# Reading an antibody interface with a cyanobacterial DUF4926 protein

The target was a DUF4926 domain-containing protein from Cyanobacteriota, possibly a single domain of it: MSRVSDRPQTAVPSACHIQLAEVMELNDPNQAWQVRSGTVVLCRIVDGVQQCFFTAHAGEVIFGVPTQDSELVAIAIEPATITAIS

The starting binder was an antibody Fv: VH: EVQLVQSGAEVKKPGSSVKVSCKASGGTFLRSMISWVRQAPGQGLEWMGVILTIVDLTNYAQKFQGRVTITADESTSTAYMELSSLRSEDTAVYYCARADNRSYTLDSWGQGTLVTVSS VL: NFMLTQPHSVSESPGKTVTISCTRSSGSIGKDSVQWYQQRPGSAPTTVIYEDSKRPSGVPDRFSGSIDSSSNSASLTISGLKTEDEADYYCQSSDRSIFLIVFGGGTKLTVL

Predicted complex (target, then binder):
Amino acid sequence: MSRVSDRPQTAVPSACHIQLAEVMELNDPNQAWQVRSGTVVLCRIVDGVQQCFFTAHAGEVIFGVPTQDSELVAIAIEPATITAIS
Amino acid sequence: EVQLVQSGAEVKKPGSSVKVSCKASGGTFLRSMISWVRQAPGQGLEWMGVILTIVDLTNYAQKFQGRVTITADESTSTAYMELSSLRSEDTAVYYCARADNRSYTLDSWGQGTLVTVSS
Amino acid sequence: NFMLTQPHSVSESPGKTVTISCTRSSGSIGKDSVQWYQQRPGSAPTTVIYEDSKRPSGVPDRFSGSIDSSSNSASLTISGLKTEDEADYYCQSSDRSIFLIVFGGGTKLTVL
């Protein structure tokens, strides 16, 4: 019985551990992340002006955006684990 | 490179409060962690607390809990530390420093502000 | 929370090597990075080592940092000691899960 070890593998979600105050750039519109634990805040930065507009808790999904005249970041306000999803 | 410029020296009476400012220039205040550290004459560095400026998230050393308040004004790129119920033991140089978000390295320091508490 | 313990003072002759220790009282020294600061009299501290062993631009390579997990300690090593290295040295670490920064008590380096 070895059938489980021979299954084709899809991309295994990468876990990222984000410490308190650590910043993650969300610059890839083809990449999404799911918050597994902890809390991150999404902030948009346009011409040096920053606005935090969403708080993502466990279970919520965050998406990258195309880079234009702005930058999108996630900042951990408590230690967080997030995983890439397709 | 961030430059941090602090407000000038102060002489205070016991029981009063002091509020020290720390203005960031030559870089970005965005997503900054600003830490406050004091040093009494002839003594070592003593951490007081920190703020993550973008969300006003703070933590204070247990010794100062209840007496210290750290705030930030993003419109002026300025952090503040207020210490209340001053005592002679609070005589020290007060530094602000920018902390790196990943390592918590204090990579830029203000020039320091001398606060003298005497009757 | 935890404490970082340093020797109160160390001394050594010019051209020699000195090592300053920094021992963490609880939790692993390797979990959160260790920084080292130099402070000369009348001046604000400056970073000489960050992230255990990295040097900021302008810090000479005779300054090095290391971690020893078996003794739960970090070390700052200064080789080719110069009289201008005479200063106070502080280690610093953190607990990033609770937004905490901790300094060692400081070490006075005398160059004789």

The site combined strand residues of the target, including Ala21, Val23, Ile45, Gln50, Glu71 and Ile75, with its loop residues Gln19, Leu20, Gly48, Ile77 and Pro79. Binder residues are marked heavy or light and numbered sequentially along each chain, without an antibody numbering scheme. All structures and binding outcomes here were computed, and none was measured.

## The CDR-H1 contact and the CDR3 loops

The first variant changed heavy leucine 30 to glutamine and heavy tyrosine 104 to histidine. The leucine had rested against target Gln50, and the tyrosine had hydrogen-bonded to the backbone of target Leu20. Predicted affinity was far lower than for the start, which remained the running best. No reliable pose emerged, and the effects of the two edits could not be separated.

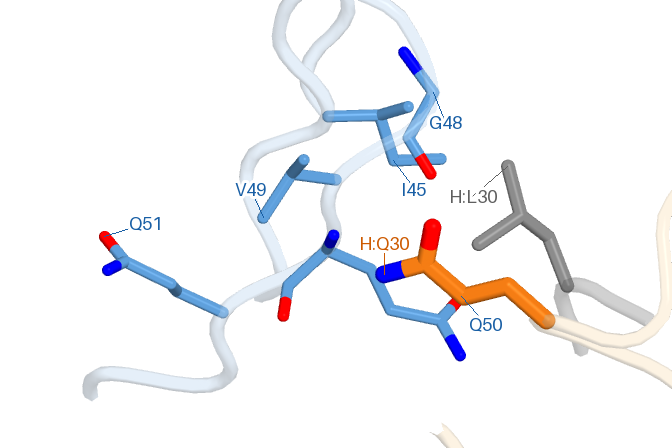
Heavy leucine 30 to glutamine is overlaid on the earlier pose near target Ile45 and Gln50, with the old side chain gray, the new one orange and the target blue. Here and below, any dashes link polar atoms that lie close in one sampled model; only those that persist from model to model count as bonds in the text.

Heavy Asn101 in CDR-H3 hydrogen-bonded to the backbone of target Ala21 and touched target Val23. Changing this asparagine to isoleucine sharply reduced predicted binding. The complex could not be placed with confidence, plausibly because a hydrocarbon side chain offers the target backbone no hydrogen bond.

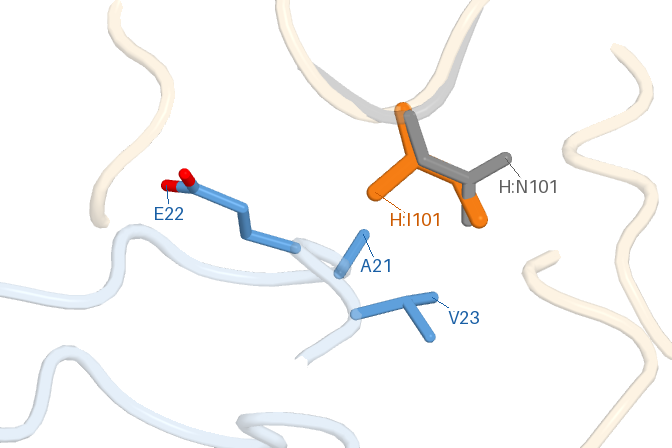
Heavy asparagine 101 to isoleucine is overlaid on the earlier pose beside target Ala21, Glu22 and Val23.

Another variant took heavy asparagine 101 to phenylalanine, putting a ring where the amide had met target Ala21. Predicted affinity was again much lower, and the pose uncertain. Extra nonpolar surface apparently could not stand in for the polar contact.

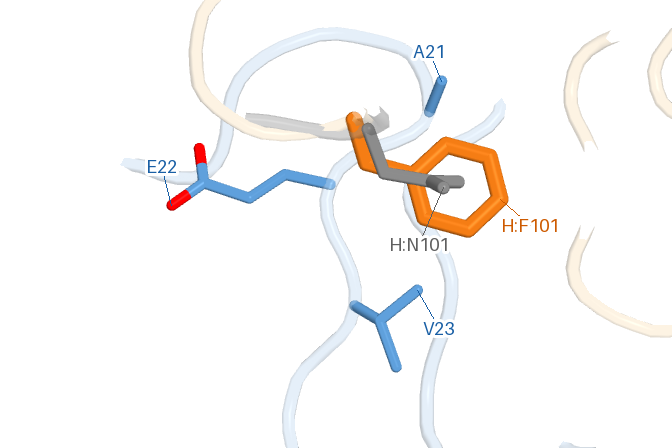
Heavy asparagine 101 to phenylalanine is overlaid on the earlier pose beside target Ala21, Glu22 and Val23.

In CDR-L3, light arginine 96 to glutamate came with light serine 97 to tyrosine. The arginine had lain against target Gln19 and shared a backbone-to-backbone hydrogen bond with target Leu20, while the serine only grazed target Gln19, Leu20 and Pro79. The pair greatly reduced predicted binding and left no dependable pose. Charge reversal, added bulk or both could have been responsible.

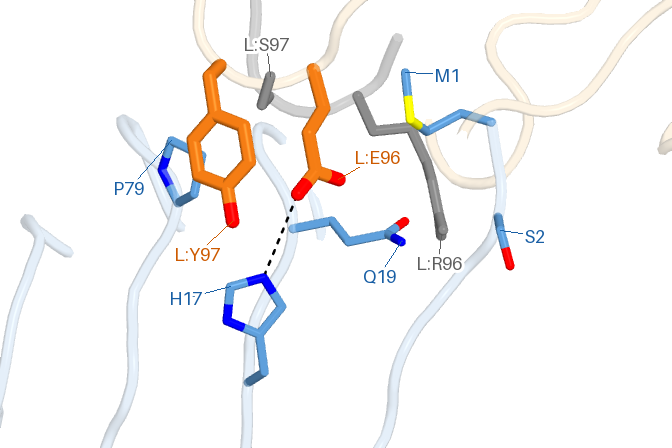
Light arginine 96 to glutamate and serine 97 to tyrosine appear with target His17, Gln19 and Pro79.

## CDR-H2 and the surface around target Leu20

Heavy threonine 53 to isoleucine altered a CDR-H2 residue with no consistent target contact. Predicted binding improved, and this variant became the running best. The isoleucine made no lasting contact either. Meanwhile, heavy Arg31 left target Ile75, heavy Asn101 left target Val23, and light Arg96 lost its backbone bond to target Leu20. These contacts did not explain the gain, although an effect on loop shape was possible.

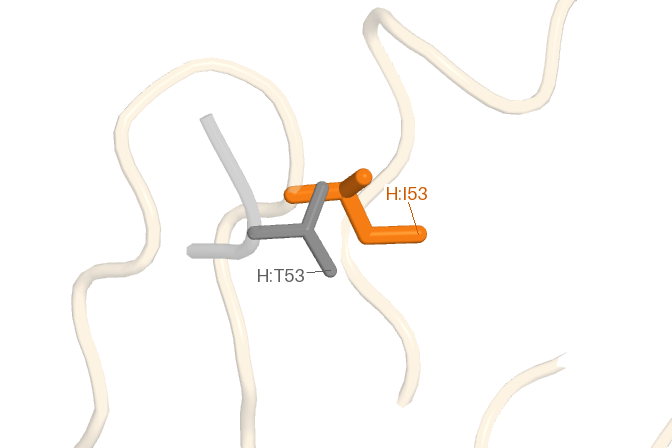
Heavy threonine 53 to isoleucine is shown with no target residue close enough to draw.

On that background, heavy tyrosine 104 to phenylalanine removed the hydroxyl from the residue bonded to the backbone of target Leu20. Predicted affinity was lower, so the tyrosine stayed. The new ring leaned on target Ala21, heavy Met33 lost its contact there, and light Arg96 gained a hydrogen bond to the target Leu20 backbone. That rearrangement seemingly did not repay the loss of the hydroxyl.

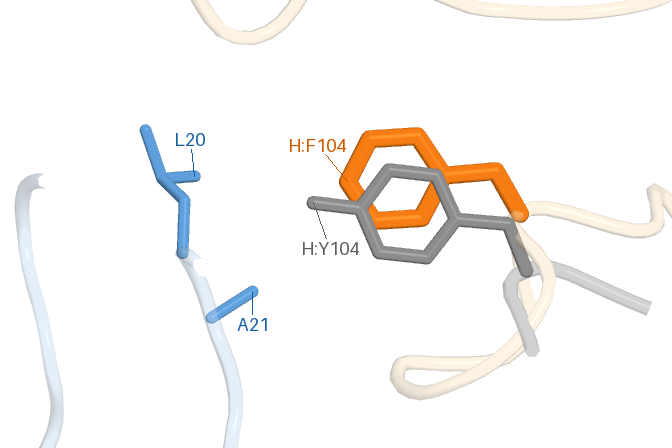
Heavy tyrosine 104 to phenylalanine appears with target Leu20 and Ala21.

Next came heavy leucine 57 to methionine, at a CDR-H2 position that by then touched target Ile77. The variant had higher predicted affinity and took over as the running best. Methionine reached both Ile77 and Leu20 of the target, as the leucine had in the starting design, while heavy Val55 lost its contact with target Ile77. A longer, more flexible side chain probably spanned these two nonpolar residues more comfortably.

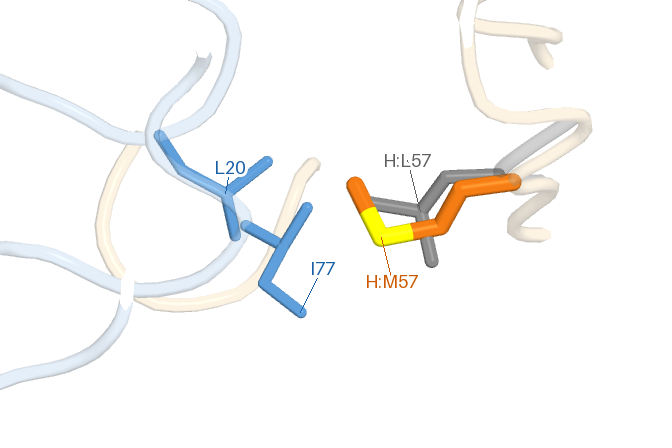
Heavy leucine 57 to methionine appears with target Leu20 and Ile77.

## The acidic patch and target Pro79

Heavy arginine 31 to lysine was paired with light serine 97 to aspartate. In the running best, the arginine formed salt bridges with target Glu25 and Glu71, and the serine just brushed target Leu20 and Pro79. Predicted binding was improved, and both edits were carried forward. The lysine kept the bridge to target Glu71 and settled against target Val23, while the aspartate made firmer contact with target Pro79. Lysine's hydrocarbon stem and charged tip may have suited that mixed surface, but neither edit was tested alone.

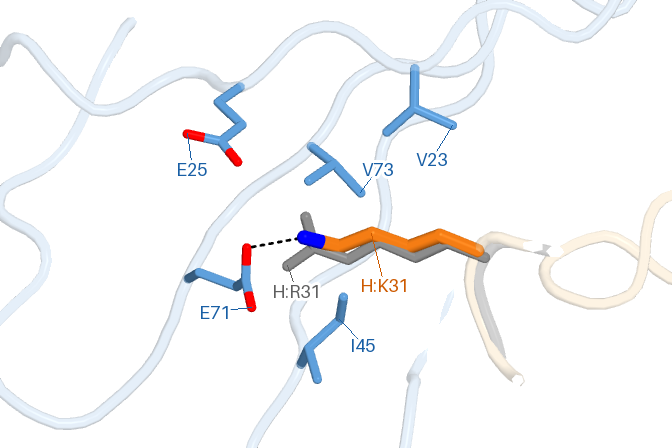
Heavy arginine 31 to lysine appears with target Val23, Glu25 and Glu71.

## Around target Ala21 and the neighboring strands

Heavy Tyr104 now touched target Ala21 as well as bonding to the target Leu20 backbone. With this tyrosine changed to isoleucine, predicted affinity was far lower. The isoleucine held no stable contact, and three other pairings disappeared: heavy Met57 with target Leu20, heavy Arg102 with target Glu22, and light Asp97 with target Pro79. Given the milder loss with phenylalanine, both ring and hydroxyl probably mattered.

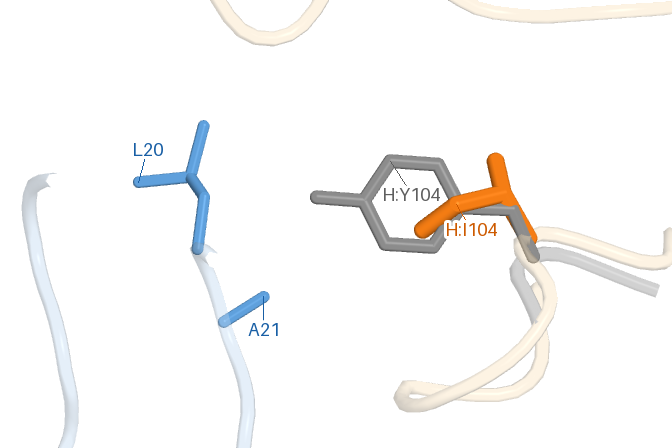
Heavy tyrosine 104 to isoleucine appears with target Leu20 and Ala21.

Heavy leucine 52 to methionine lengthened a CDR-H2 side chain that sat against target Ala21. A large reduction in predicted binding followed, even though methionine kept that contact and added target Ile75. Heavy Leu30 shifted from target Ile45 to Gly48, and heavy Val55 picked up target Ile77. Heavy Ile54 gained target Ile45 but lost its backbone hydrogen bond to target Gln50, and heavy Tyr104 came away from target Ala21. The methionine may have nudged the loops out of their preferred fit.

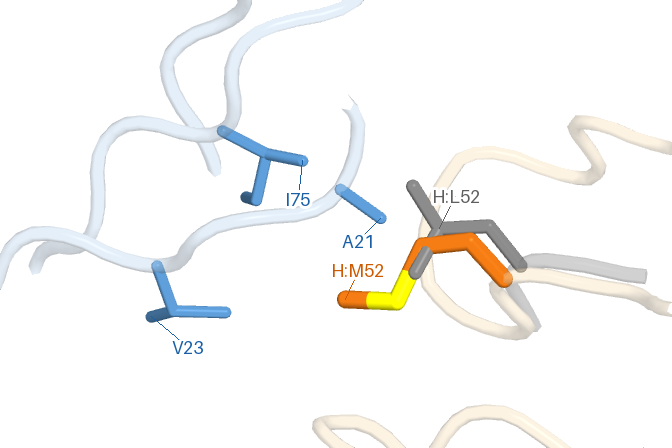
Heavy leucine 52 to methionine appears with target Ala21, Val23 and Ile75.

One variant combined heavy asparagine 101 to arginine with light phenylalanine 99 to isoleucine. The asparagine had bonded to the target Ala21 backbone, and the phenylalanine had pressed against target Leu20. Predicted binding was strongly reduced, with no trustworthy pose. The earlier results at heavy position 101 made arginine a suspect, leaving the light edit's share unknown.

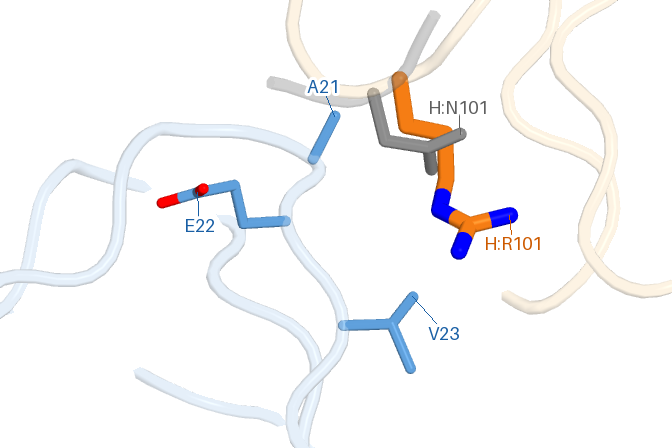
Heavy asparagine 101 to arginine appears with target Ala21, Glu22 and Val23.

Heavy leucine 30 to tyrosine was tried with heavy isoleucine 54 to leucine. The old leucine touched target Ile45 and Gln50, while the isoleucine met target Cys43, Gln50 and Ile75 and made a backbone hydrogen bond to that glutamine. Predicted affinity came out lower than for the running best. Heavy Leu54 preserved those contacts, and heavy Tyr30 kept target Ile45 while trading Gln50 for a hydrogen bond to target Glu71. Heavy Leu52 gained target Ile75 as heavy Val55 moved from it to target Ile77. The shifted packing may have outweighed the new bond, though neither edit could be singled out.

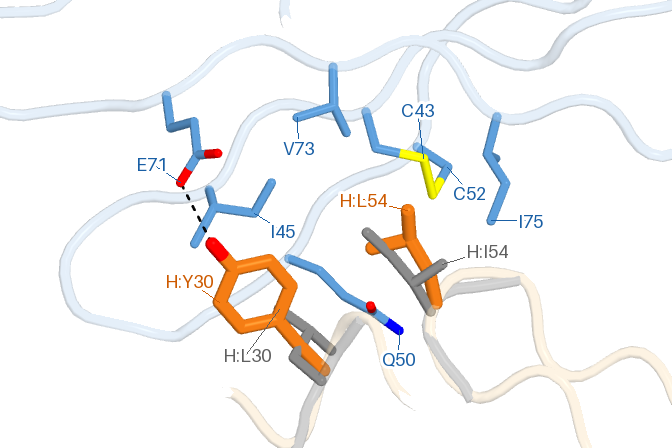
Heavy leucine 30 to tyrosine and isoleucine 54 to leucine appear with target Cys43, Ile45, Gln50, Glu71 and Ile75.

Heavy leucine 52 to histidine put a polar ring at the contact with target Ala21. Predicted binding was severely reduced, and the pose was unresolved. Together with the methionine result, this suggested a need for leucine's shape as well as its nonpolar character.

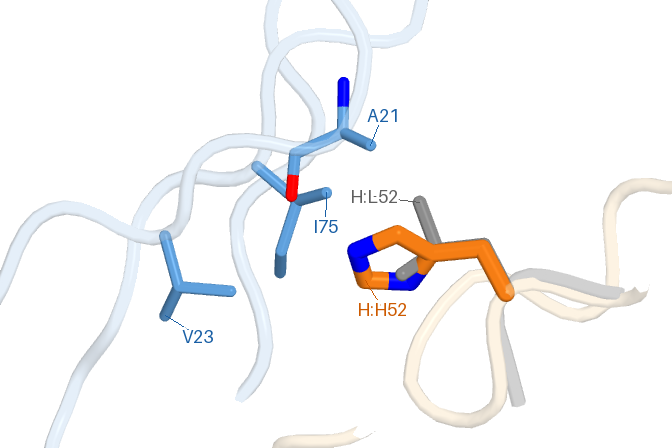
Heavy leucine 52 to histidine is overlaid on the earlier pose near target Ala21, Val23 and Ile75.

## Polar contacts of CDR-L3, CDR-H3 and CDR-H1

Light arginine 96 to glycine removed the side chain lying along target Gln19. The result was much lower predicted affinity and no convincing placement of the antibody. Lost packing or a floppier loop could each have contributed.

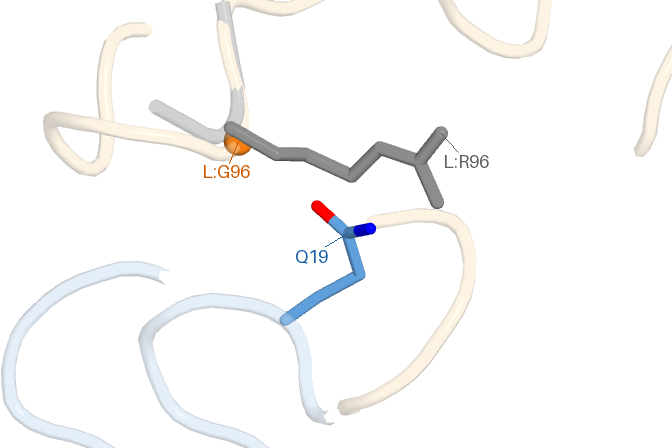
Light arginine 96 to glycine is overlaid on the earlier pose beside target Gln19.

Heavy asparagine 101 to threonine kept a polar group at the position bonded to the target Ala21 backbone. Predicted binding was greatly reduced. Threonine only skimmed target Leu20 through Val23, and heavy Met33 lost contact with target Ala21. Its shorter, branched side chain probably could not reproduce the amide's reach.

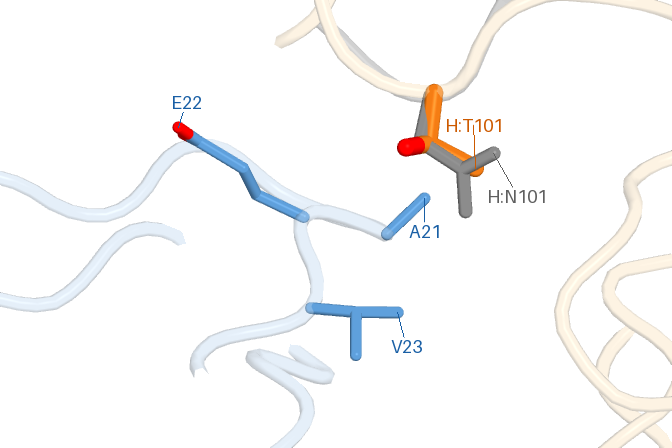
Heavy asparagine 101 to threonine appears with target Ala21, Glu22 and Val23.

In CDR-H1, heavy leucine 30 to serine accompanied heavy lysine 31 to arginine. The leucine had touched target Ile45 and Gln50, and the lysine target Val23 and Glu71. This pair gave far lower predicted affinity. Serine retained only target Gln50, while arginine bridged target Glu25 and Glu71 again. Heavy Ile54 lost its backbone bond to target Gln50, heavy Val55 left target Ile75, and heavy Arg102 left target Glu22. The added salt bridge apparently did not offset these losses, whichever edit caused them.

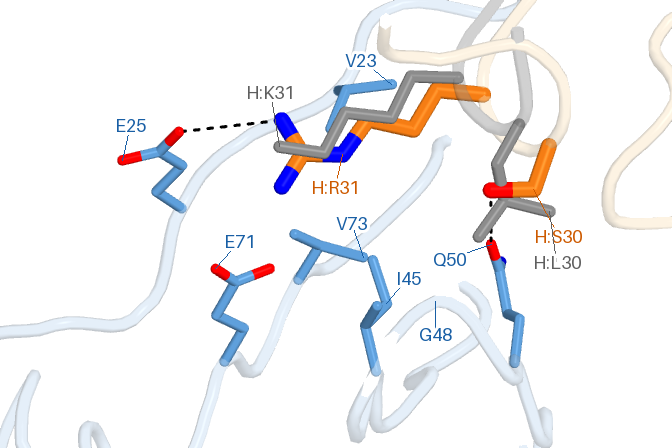
Heavy leucine 30 to serine and lysine 31 to arginine appear with target Val23, Glu25, Ile45, Gln50 and Glu71.

Heavy asparagine 101 to aspartate placed a carboxylate of similar shape where the amide had bonded to target Ala21. Predicted binding was drastically reduced, and no pose was secure. Aspartate normally cannot donate a side-chain hydrogen bond, so the position likely required a donor with asparagine's particular size and geometry.

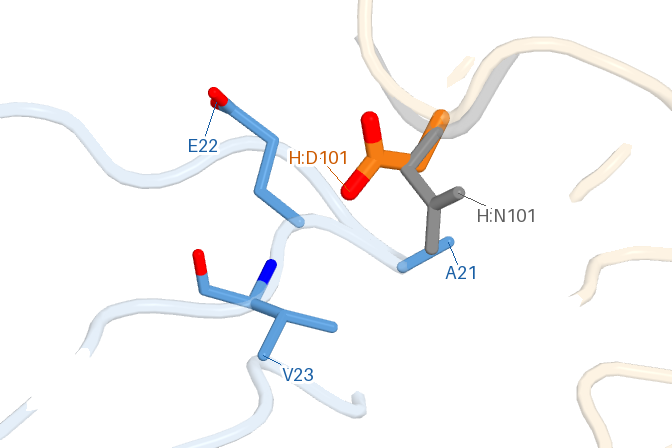
Heavy asparagine 101 to aspartate is overlaid on the earlier pose beside target Ala21, Glu22 and Val23.

## The whole interface

The best design overall carried heavy arginine 31 to lysine, heavy threonine 53 to isoleucine, heavy leucine 57 to methionine and light serine 97 to aspartate. Its predicted affinity was far higher than the start's, and its interface was modelled with confidence.

Its sequence was: VH: EVQLVQSGAEVKKPGSSVKVSCKASGGTFLKSMISWVRQAPGQGLEWMGVILIIVDMTNYAQKFQGRVTITADESTSTAYMELSSLRSEDTAVYYCARADNRSYTLDSWGQGTLVTVSS VL: NFMLTQPHSVSESPGKTVTISCTRSSGSIGKDSVQWYQQRPGSAPTTVIYEDSKRPSGVPDRFSGSIDSSSNSASLTISGLKTEDEADYYCQSSDRDIFLIVFGGGTKLTVL

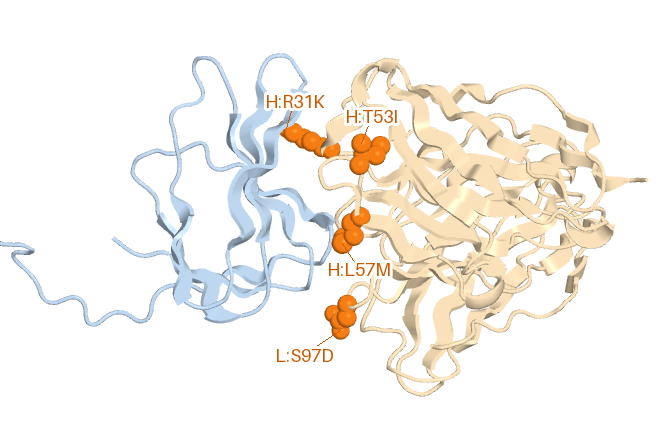
The final complex shows the target in pale blue and the binder in pale orange, with side chains that differ from the start as orange spheres.

For this target, the predictions favored precise hydrogen bonds to its backbone, surrounded by closely fitted nonpolar packing. That meant an amide at heavy Asn101 for target Ala21 and a hydroxyl-bearing ring at heavy Tyr104 for target Leu20. In CDR-H2 they favored heavy Leu52 against target Ala21, flexible heavy Met57 across target Leu20 and Ile77, and heavy Ile53 despite its lack of steady contact. Heavy Ile54, heavy Val55 and light Phe99 supplied further nonpolar packing, though none was tested alone.

The predictions also favored keeping light Arg96 along target Gln19. Support for nonpolar heavy Leu30 on target Ile45, positive heavy Lys31 by target Glu71 and light Asp97 on target Pro79 came only from paired edits. The changes to avoid, by these predictions, were replacing heavy Asn101, Tyr104 or Leu52, even with a close chemical relative, and stripping the side chain from light Arg96.